# Designing a minibinder for uridine kinase

The target is uridine kinase from Microbacteriaceae.

Target sequence: MTDEYHGVAVGLADELLHNYPHGRVTAAIDALPGDPTAPLADALADELRGRGAWATRLTLGDEAAIAAFRSAGIAGFRAEEGDGILVVDGTGLHADGIVDIWNLSVWVSSDPEPDPRDPAARRYLIDADPPRRADAVVDISDPEEAVRRFSDWCVVPRRRR

Starting binder sequence: REELLREALAEVEAFVEAVRRDSADAEARTEAFKQRLIEKYGLSDFGVKQLFKAANQPPPDPAYVKQTYDTILDH

The predicted pose of the binder on its target:
């Protein structure tokens, strides 16, 4: 196996193309800073392109990039003509204000019960609860094979304030 | 057909607002509400998920709402 993300990427591509066969489609690959997001995002984009889809890549590396994408980038992408899939990777992609713009959102994690030292990372986990908000959860604890796990996707409305 | 989805989305928006005001038993209330939507509107689990995504956008994005309806109708 030359790519530990291939199997998961195939399944995600199947889901994207089945559920969103036309239009301007967005997918988000999110994780805590210590876990890589680009490898899965690249594998997914490559799989989509191999199937003839127009797929592009974007990394949202910090809060300023996320804010700029939310305020202008998403509208610019949606205004382009023709079918296309934007595969975005980064951190904080399940945060309030951006989580609901993704057609498919993915949470990548090496640790099912993360306990990061960074206060910002801890607050993000508490506020956004990405394992419950994501459409797909991908376990990368095995460095040789990424695996999609059963998702506890929850329809529970967001509770803030 | 789209008119029914508009009605369904309005019900989801009202439900989301109600749970924001009072989150008691939110998970159980949400599962019961989901089942009622499926029965009343003939929606799949996927369709209900799409309506909740649309209802949770602050503020509403008309292009996303239209995409949501198209996605449900094509599914």
């Amino acid at each position: 196996m030359t790519d530990e993300y291939h199997g998961v990427a195939v399944g995600l591509a199947d889901e994207l193309l089945h559920n969103y066969p036309h239009g301007r489609v967005t997918a988000a690959i999110d994780a805590l800073p210590g876990d890589p997001t680009a490898p899965l995002a690249d594998a997914l984009a490559d799989e989509l392109r191999g199937r003839g889809a127009w797929a592009t890549r974007l990394t949202l590396g910090d809060e300023a990039a996320i804010a700029a994408f939310r305020s202008a980038g998403i509208a610019g992408f949606r205004a382009e003509e023709g079918d296309g899939i934007l595969v975005v990777d980064g951190t904080g992609l399940h945060a309030d204000g951006i989580v609901d713009i993704w057609n498919l959102s993915v949470w990548v994690s090496s640790d099912p019960e993360p306990d990061p030292r960074d206060p910002a990372a801890r607050r993000y986990l508490i506020d956004a609860d990405p394992p419950r908000r994501a459409d797909a959860v991908v376990d990368i604890s095995d460095p040789e094979e990424a695996v999609r796990r059963f998702s506890d996707w929850c329809v529970v409305p967001r509770r803030r304030r | 057909r789209e008119e029914l989805l508009r009605e369904a989305l309005a019900e989801v928006e009202a439900f989301v607002e109600a749970v924001r005001r009072d989150s008691a038993d939110a998970e159980a209330r949400t599962e019961a509400f989901k089942q009622r939507l499926i029965e009343k509107y003939g929606l799949s689990d996927f369709g209900v998920k799409q309506l909740f995504k649309a209802a949770n956008q602050p503020p509403p994005d008309p292009a996303y709402v239209k995409q949501t309806y198209d996605t449900i109708l094509d599914h």

All structures and binding outcomes described here come from computation, and none has been measured.

## 1. Candidate N56→G

Binder N56, in helix 3, rests against target D100. Does the N56→G candidate represent an improvement in predicted binding?

No, it is a predicted regression, and the starting design remains the template, the best design so far. The candidate cannot be placed reliably on the target. Glycine removes the side chain that meets D100 and may also loosen the helix.

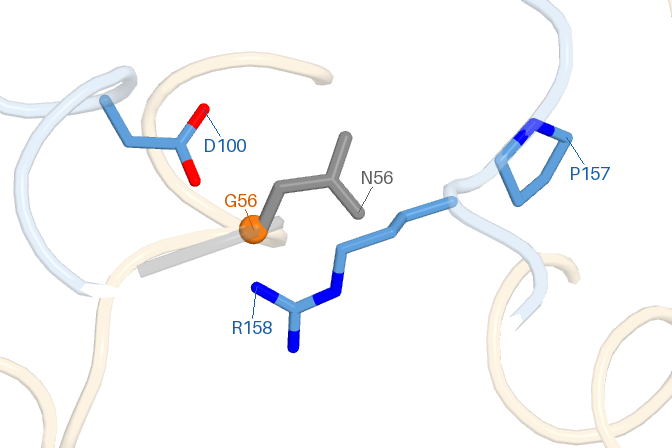
N56→G laid onto the template's pose near target D100, P157 and R158, with the old side chain gray, the new residue orange and target residues blue. In every panel, a dashed line is a polar contact in that particular model; the discussion ignores those that don't recur across predictions.

## 2. Candidate K49→M/N56→H

In helix 3, binder K49 forms a salt bridge with target D135 and lies against target W153, while binder N56 touches target D100. Up, down, or flat: where does predicted binding go after K49→M/N56→H?

Down, with no clear bound arrangement. Uncharged methionine cannot keep the salt bridge, and histidine needs more room than asparagine. Either replacement could be responsible.

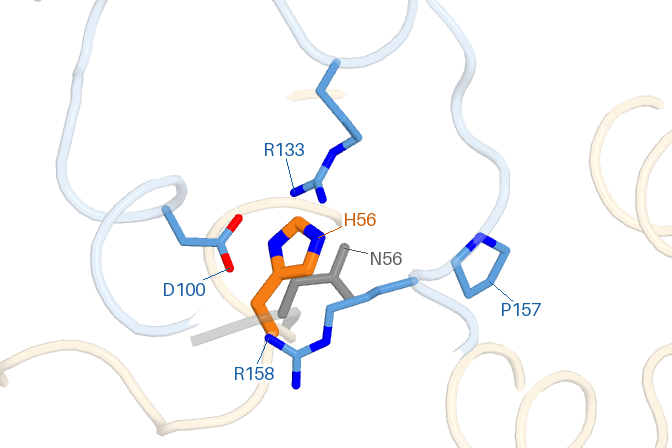
N56→H laid onto the template's pose, with target D100, R133, P157 and R158.

## 3. Candidate Q57→Y

Binder Q57, in the loop after helix 3, touches target D100 and hydrogen-bonds to its backbone. True or false: the Q57→Y candidate is expected to outperform the template.

False, it is expected to underperform, and its position on the target is uncertain. Tyrosine's bulky ring probably cannot put a polar group where glutamine's flexible chain places its amide.

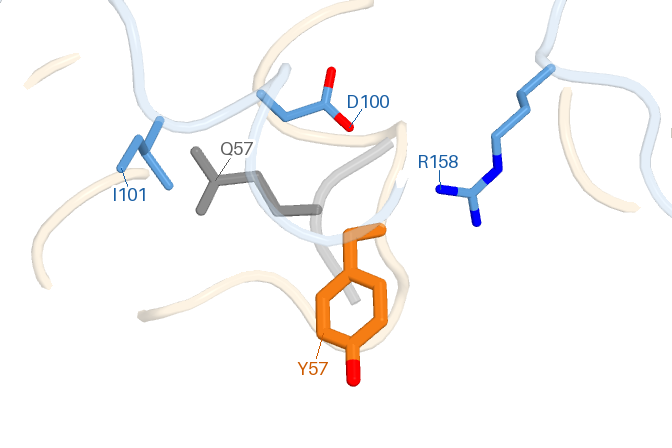
Q57→Y laid onto the template's pose, with target D100, I101 and R158.

## 4. Candidate V19→Y/F46→L

Binder V19, in helix 1, touches target P157, and binder F46, in helix 3, lies against target N19 and Y20. Does the V19→Y/F46→L candidate outperform the template in predicted binding?

No, it underperforms, and no dependable complex emerges. Tyrosine may crowd the space that valine fills, or leucine may cover the target less well than a flat aromatic ring. The pair does not separate these possibilities.

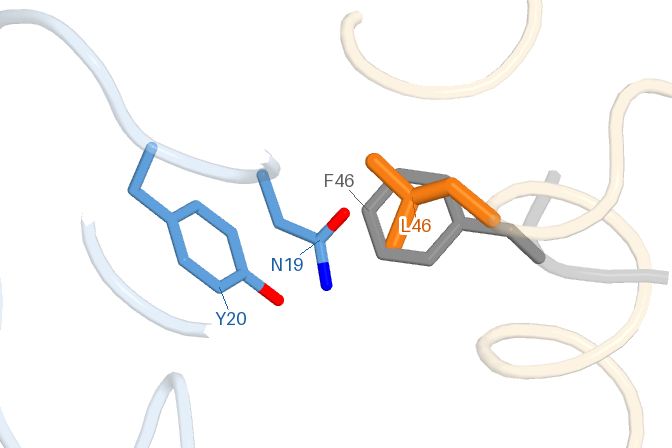
F46→L beside target N19 and Y20.

## 5. Candidate V19→W

Here binder V19, the helix 1 neighbor of target P157, changes alone. Does V19→W improve the modelled fit at the interface?

No, predicted binding worsens, and the new contacts cannot be established. Both large aromatic residues tried here appear in poorer candidates, which suggests limited room, whether against the target or within the binder's own fold.

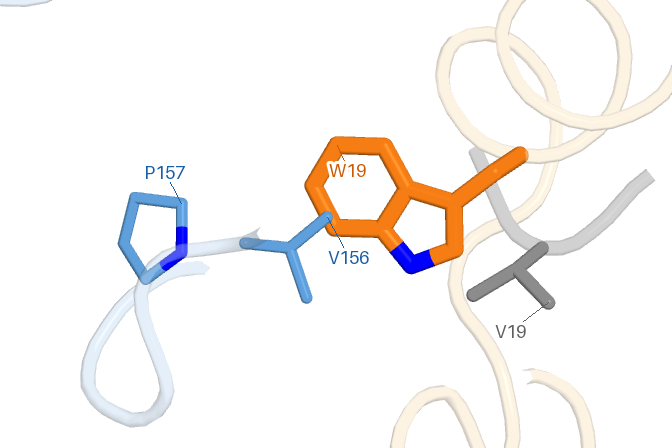
V19→W beside target V156 and P157.

## 6. Candidate K49→Y/Q50→M

Binder K49 pairs with the charge of target D135 and touches target W153. Its helix 3 neighbor Q50 hydrogen-bonds to target Y20. In which direction does predicted affinity move with K49→Y/Q50→M?

Downward, leaving the binding mode uncertain. Tyrosine lacks lysine's positive charge and methionine lacks glutamine's amide, so the loss of either polar interaction could explain the decline.

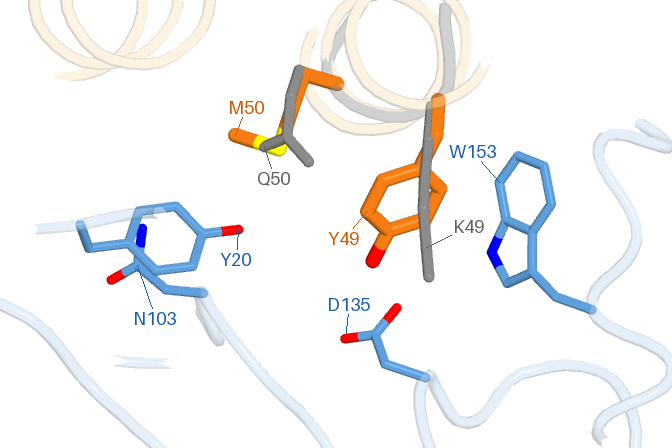
K49→Y/Q50→M laid onto the template's pose, with target Y20, N103, D135 and W153.

## 7. Candidate T71→N

Binder T71, in helix 4, sits against target Y20. Does the T71→N candidate represent an improvement in predicted binding?

Yes, a large one, and it becomes the template. N71 still touches target Y20, but also meets target H22 and hydrogen-bonds to its backbone. Elsewhere, binder Q67 gains contact with target H22 and G23, and target R78 exchanges its salt bridge with binder D61 for a hydrogen bond with binder Q57.

Asparagine's amide reaches farther than threonine's hydroxyl. That probably suits this target loop, since loops often leave backbone groups free to bond, and it may help seat helix 4.

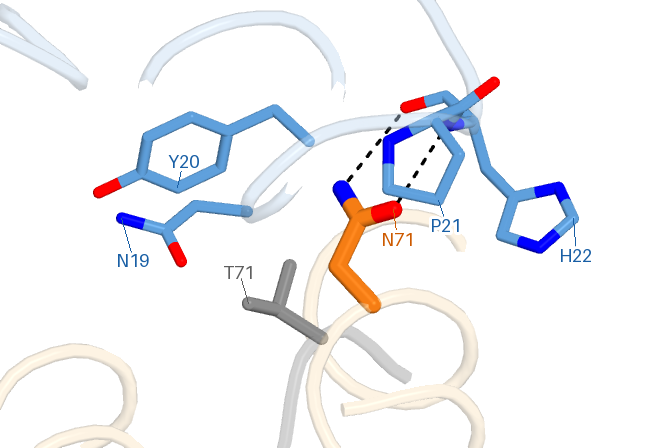
T71→N beside target N19, Y20, P21 and H22.

## 8. Candidate K49→V/H75→Y

In the new template, binder K49 keeps its salt bridge to target D135 and its contact with target W153. Binder H75, at the C-terminus, touches and hydrogen-bonds to target N19. Is predicted binding up, down, or flat after K49→V/H75→Y?

Far down, with no trustworthy placement. Valine is short, uncharged and less suited to a helix, while tyrosine may not reproduce histidine's bonding geometry. Their separate costs are unknown.

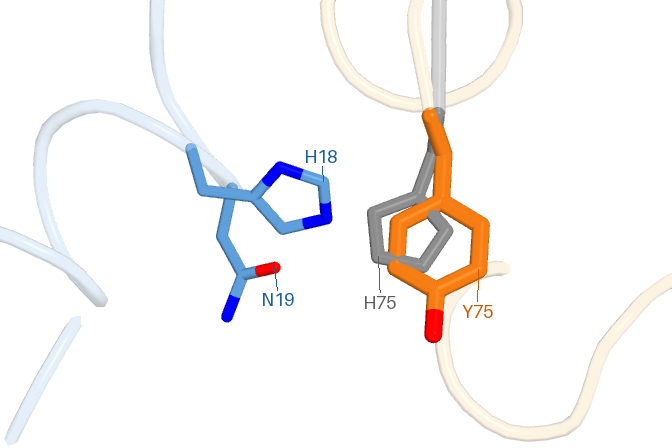
H75→Y laid onto the template's pose, with target H18 and N19.

## 9. Candidate F46→E

The ring of binder F46 extends from helix 3 to cover target N19 and Y20. True or false: the F46→E candidate is predicted to bind better than the template.

False, it is predicted to bind far worse, and its docking is unresolved. Glutamate puts a charge where a broad nonpolar surface used to be, and shielding that charge from water is probably costly. The earlier leucine candidate also fits a preference for a ring, though it carries another replacement.

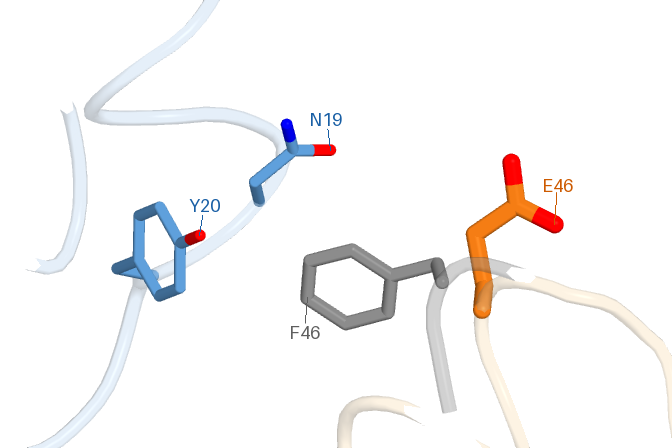
F46→E laid onto the template's pose, with target N19 and Y20.

## 10. Candidate Y64→Q/H75→Q

Binder Y64, in helix 4, leans on target R78, and the binder's terminal H75 touches and hydrogen-bonds to target N19. Does the Y64→Q/H75→Q candidate outperform the template in computed binding?

No, it falls far short and has no well-defined position on the target. Glutamine can form hydrogen bonds, but it offers no ring face for arginine or asparagine to lie against. Losing either ring might account for the result.

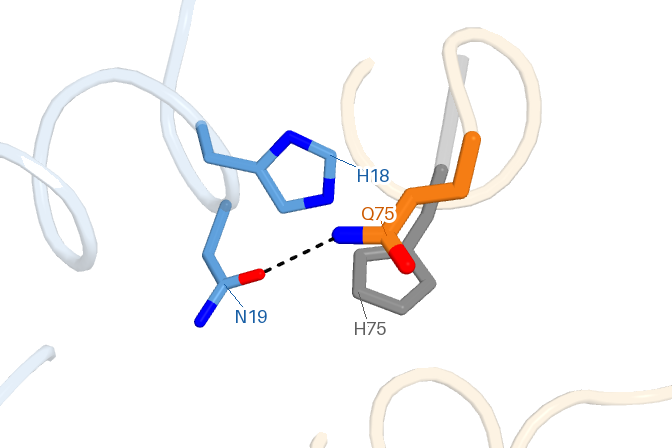
H75→Q beside target H18 and N19.

## 11. Candidate N56→D/Q57→M

At the end of helix 3, binder N56 touches target D100. Binder Q57 hydrogen-bonds to target R78 and the D100 backbone, and lies against target D100 and I101. Does N56→D/Q57→M improve modelled complementarity?

No, predicted binding worsens sharply. The binder shifts, with D56 forming a salt bridge to target R132 and M57 touching target D100 without glutamine's hydrogen bonds. Packing around target W153, V155 and V156 rearranges, binder Q50 stops resting on target Y20, and binder D61 comes close to the like charge of target D100.

The lost bonds and added repulsion probably outweigh the new salt bridge, so an attractive contact has to be judged alongside what it displaces.

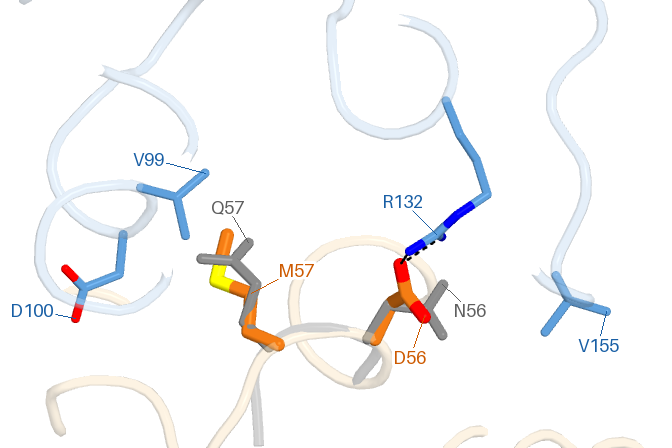
N56→D/Q57→M with the template binder laid onto the new pose, near target V99, D100, R132 and V155.

## 12. Candidate Q57→N/N71→A

Binder Q57 hydrogen-bonds from its loop to target R78 and the D100 backbone. Binder N71, in helix 4, touches target Y20 and H22 and bonds to the H22 backbone. Which way does expected affinity move with Q57→N/N71→A?

Steeply downward, with no reliable bound structure. Asparagine keeps an amide at position 57 but may be too short to reach its partners, and alanine's side chain cannot hydrogen-bond at all. Either loss, or both, may matter.

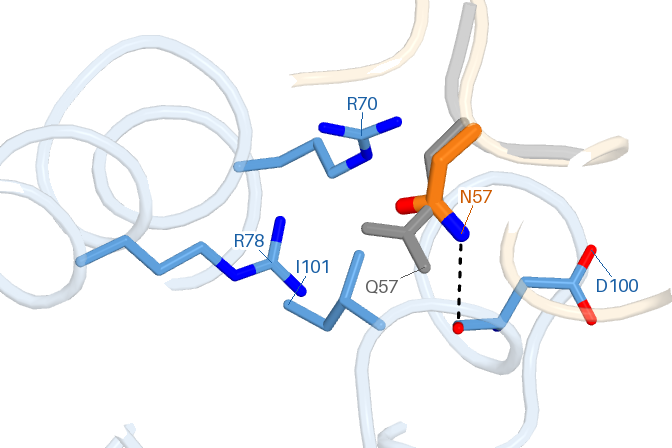
Q57→N near target R70, R78, D100 and I101.

## 13. Candidate P59→G/Q67→N

Binder P59, in the loop before helix 4, has no lasting contact with the target. Binder Q67, in that helix, touches target H22, G23 and R24 and hydrogen-bonds to the R24 backbone. Does P59→G/Q67→N represent an improvement in predicted binding?

Yes, and both replacements enter the template. G59 also lacks a steady partner, while N67 touches only target G23. Binder P58 now meets target I101, and binder Q57 loses its packing against target D100 and I101 but keeps its hydrogen bonds.

These contacts do not explain the gain. Glycine might let the loop settle more easily, but neither replacement is tested alone.

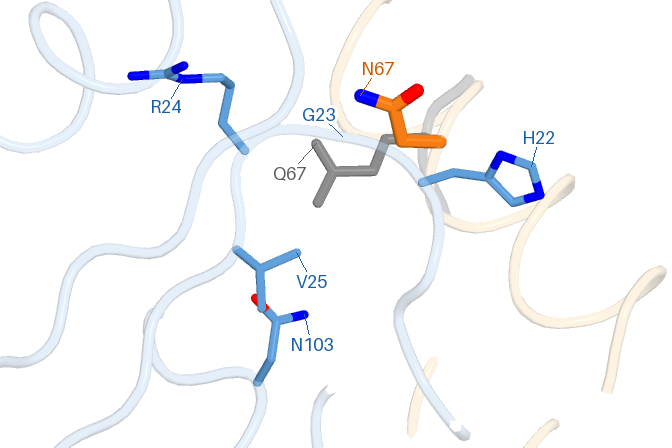
Q67→N near target H22, G23, R24, V25 and N103.

## 14. Candidate D74→E

Binder D74, at the end of helix 4, touches and hydrogen-bonds to target H22. Up, down, or flat: what is predicted for binding after D74→E?

Down by a wide margin, and the complex becomes uncertain. The charge is unchanged, so geometry is the likely cause: glutamate's extra methylene may carry the carboxylate past the position that suits H22.

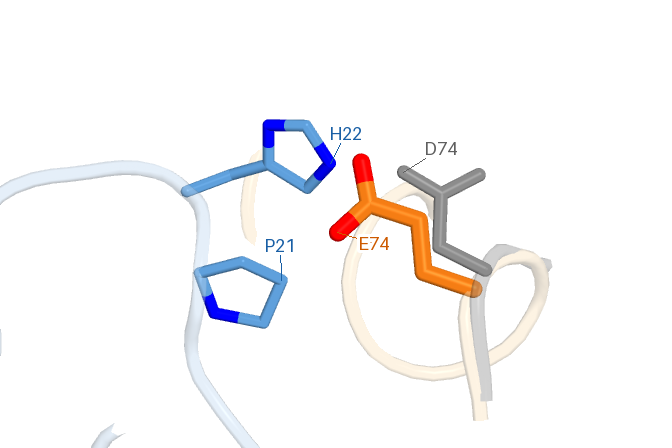
D74→E laid onto the template's pose, with target P21 and H22.

## 15. Candidate Q57→L

The binder's loop residue Q57 still hydrogen-bonds to target R78 and the D100 backbone. True or false: the Q57→L candidate is expected to outperform the template.

False, it is expected to underperform greatly, with no convincing placement. Leucine's side chain can make neither bond. Together with the tyrosine, methionine and asparagine candidates, this suggests that the position needs both glutamine's amide and its reach.

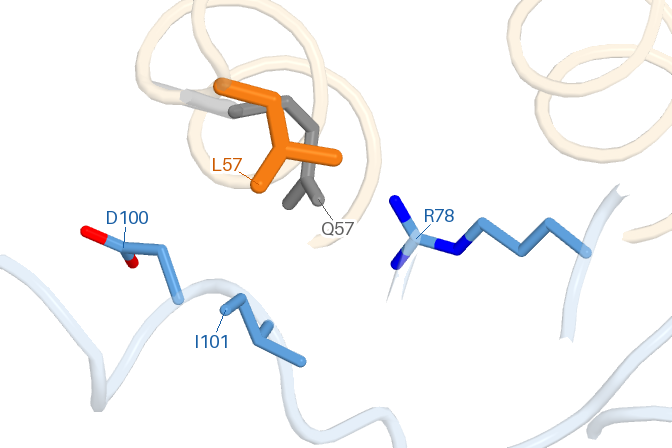
Q57→L laid onto the template's pose, with target R78, D100 and I101.

## 16. Candidate Q50→E/A54→V

In helix 3, binder Q50 touches and hydrogen-bonds to target Y20, while binder A54 has no consistent target partner. Does the Q50→E/A54→V candidate outperform the template in predicted binding?

Yes, it does, and both replacements are carried forward. E50 keeps the same interactions with target Y20, and V54 makes no regular contact with the target. Binder K53 gains a hydrogen bond to the backbone of target N103, and binder Q57 again rests on target D100. Packing is lost between binder P58 and target I101, and between binder D74 and target H22.

A carboxylate may accept a hydrogen bond from tyrosine more readily than an amide does, a role the earlier methionine would fill poorly. Valine might instead adjust the binder's internal packing, so the credit cannot be assigned.

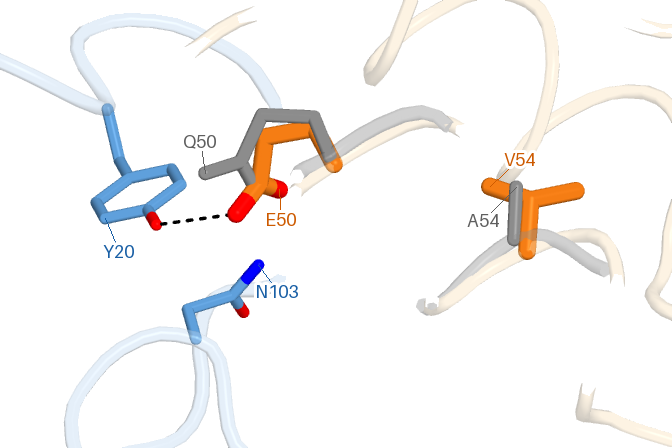
Q50→E/A54→V near target Y20 and N103.

## 17. Candidate F15→H

Binder F15, in helix 1, touches target P157 in the starting design but has no persistent target contact in the current template. Does F15→H improve modelled complementarity?

No, predicted binding is about the same, and the template keeps F15. H15 does not engage the target either, which probably explains why the replacement matters so little.

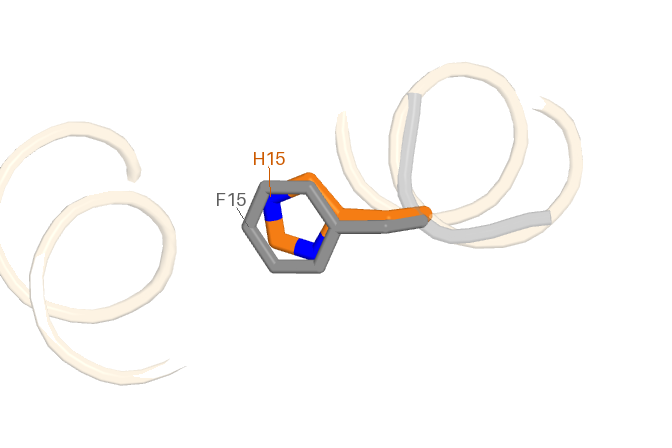
F15→H, with no target residue close enough to be drawn.

## The resulting design and what the target favors

The best design is candidate 16, which carries Q50→E/A54→V/P59→G/Q67→N/T71→N. It is predicted to bind far better than the starting design, and its interface is modelled with confidence.

Final binder sequence: REELLREALAEVEAFVEAVRRDSADAEARTEAFKQRLIEKYGLSDFGVKELFKVANQPGPDPAYVKNTYDNILDH

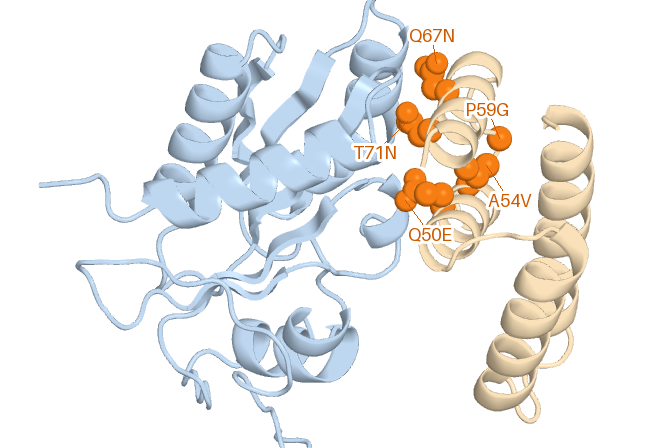
The whole final complex, with the target pale blue, the binder pale orange and the side chains that differ from the start shown as orange spheres.

The predictions favor an interface carried by binder helices 3 and 4 and the loop between them. Along the target stretch from N19 to G23, they favor an aromatic ring at binder position 46, against target N19 and Y20, and a hydrogen-bond acceptor such as glutamate at position 50, facing Y20. Asparagine at binder position 71, reaching the backbone of target H22, gives the clearest single gain. The binder's short polar residues N67, D70 and D74 also gather around H22 in the final model, while binder H75 bonds to target N19.

Across the rest of the site, the predictions favor glutamine at binder position 57, linking target R78 to the backbone of target D100, with binder N56 beside D100. Binder K53 bonds to the backbones of target W102 and N103, although it is never varied. A positive charge at binder position 49 for target D135 and a ring at position 64 for target R78 also appear useful, but their support, like that for binder H75, comes only from paired replacements.

The predictions argue against an acidic residue at binder position 46, glycine at 56, nonpolar or aromatic residues at 57, bulky rings at 19 and a longer acid at 74. Above all, they favor polar side chains whose length matches the distance to the target's loops and their exposed backbone.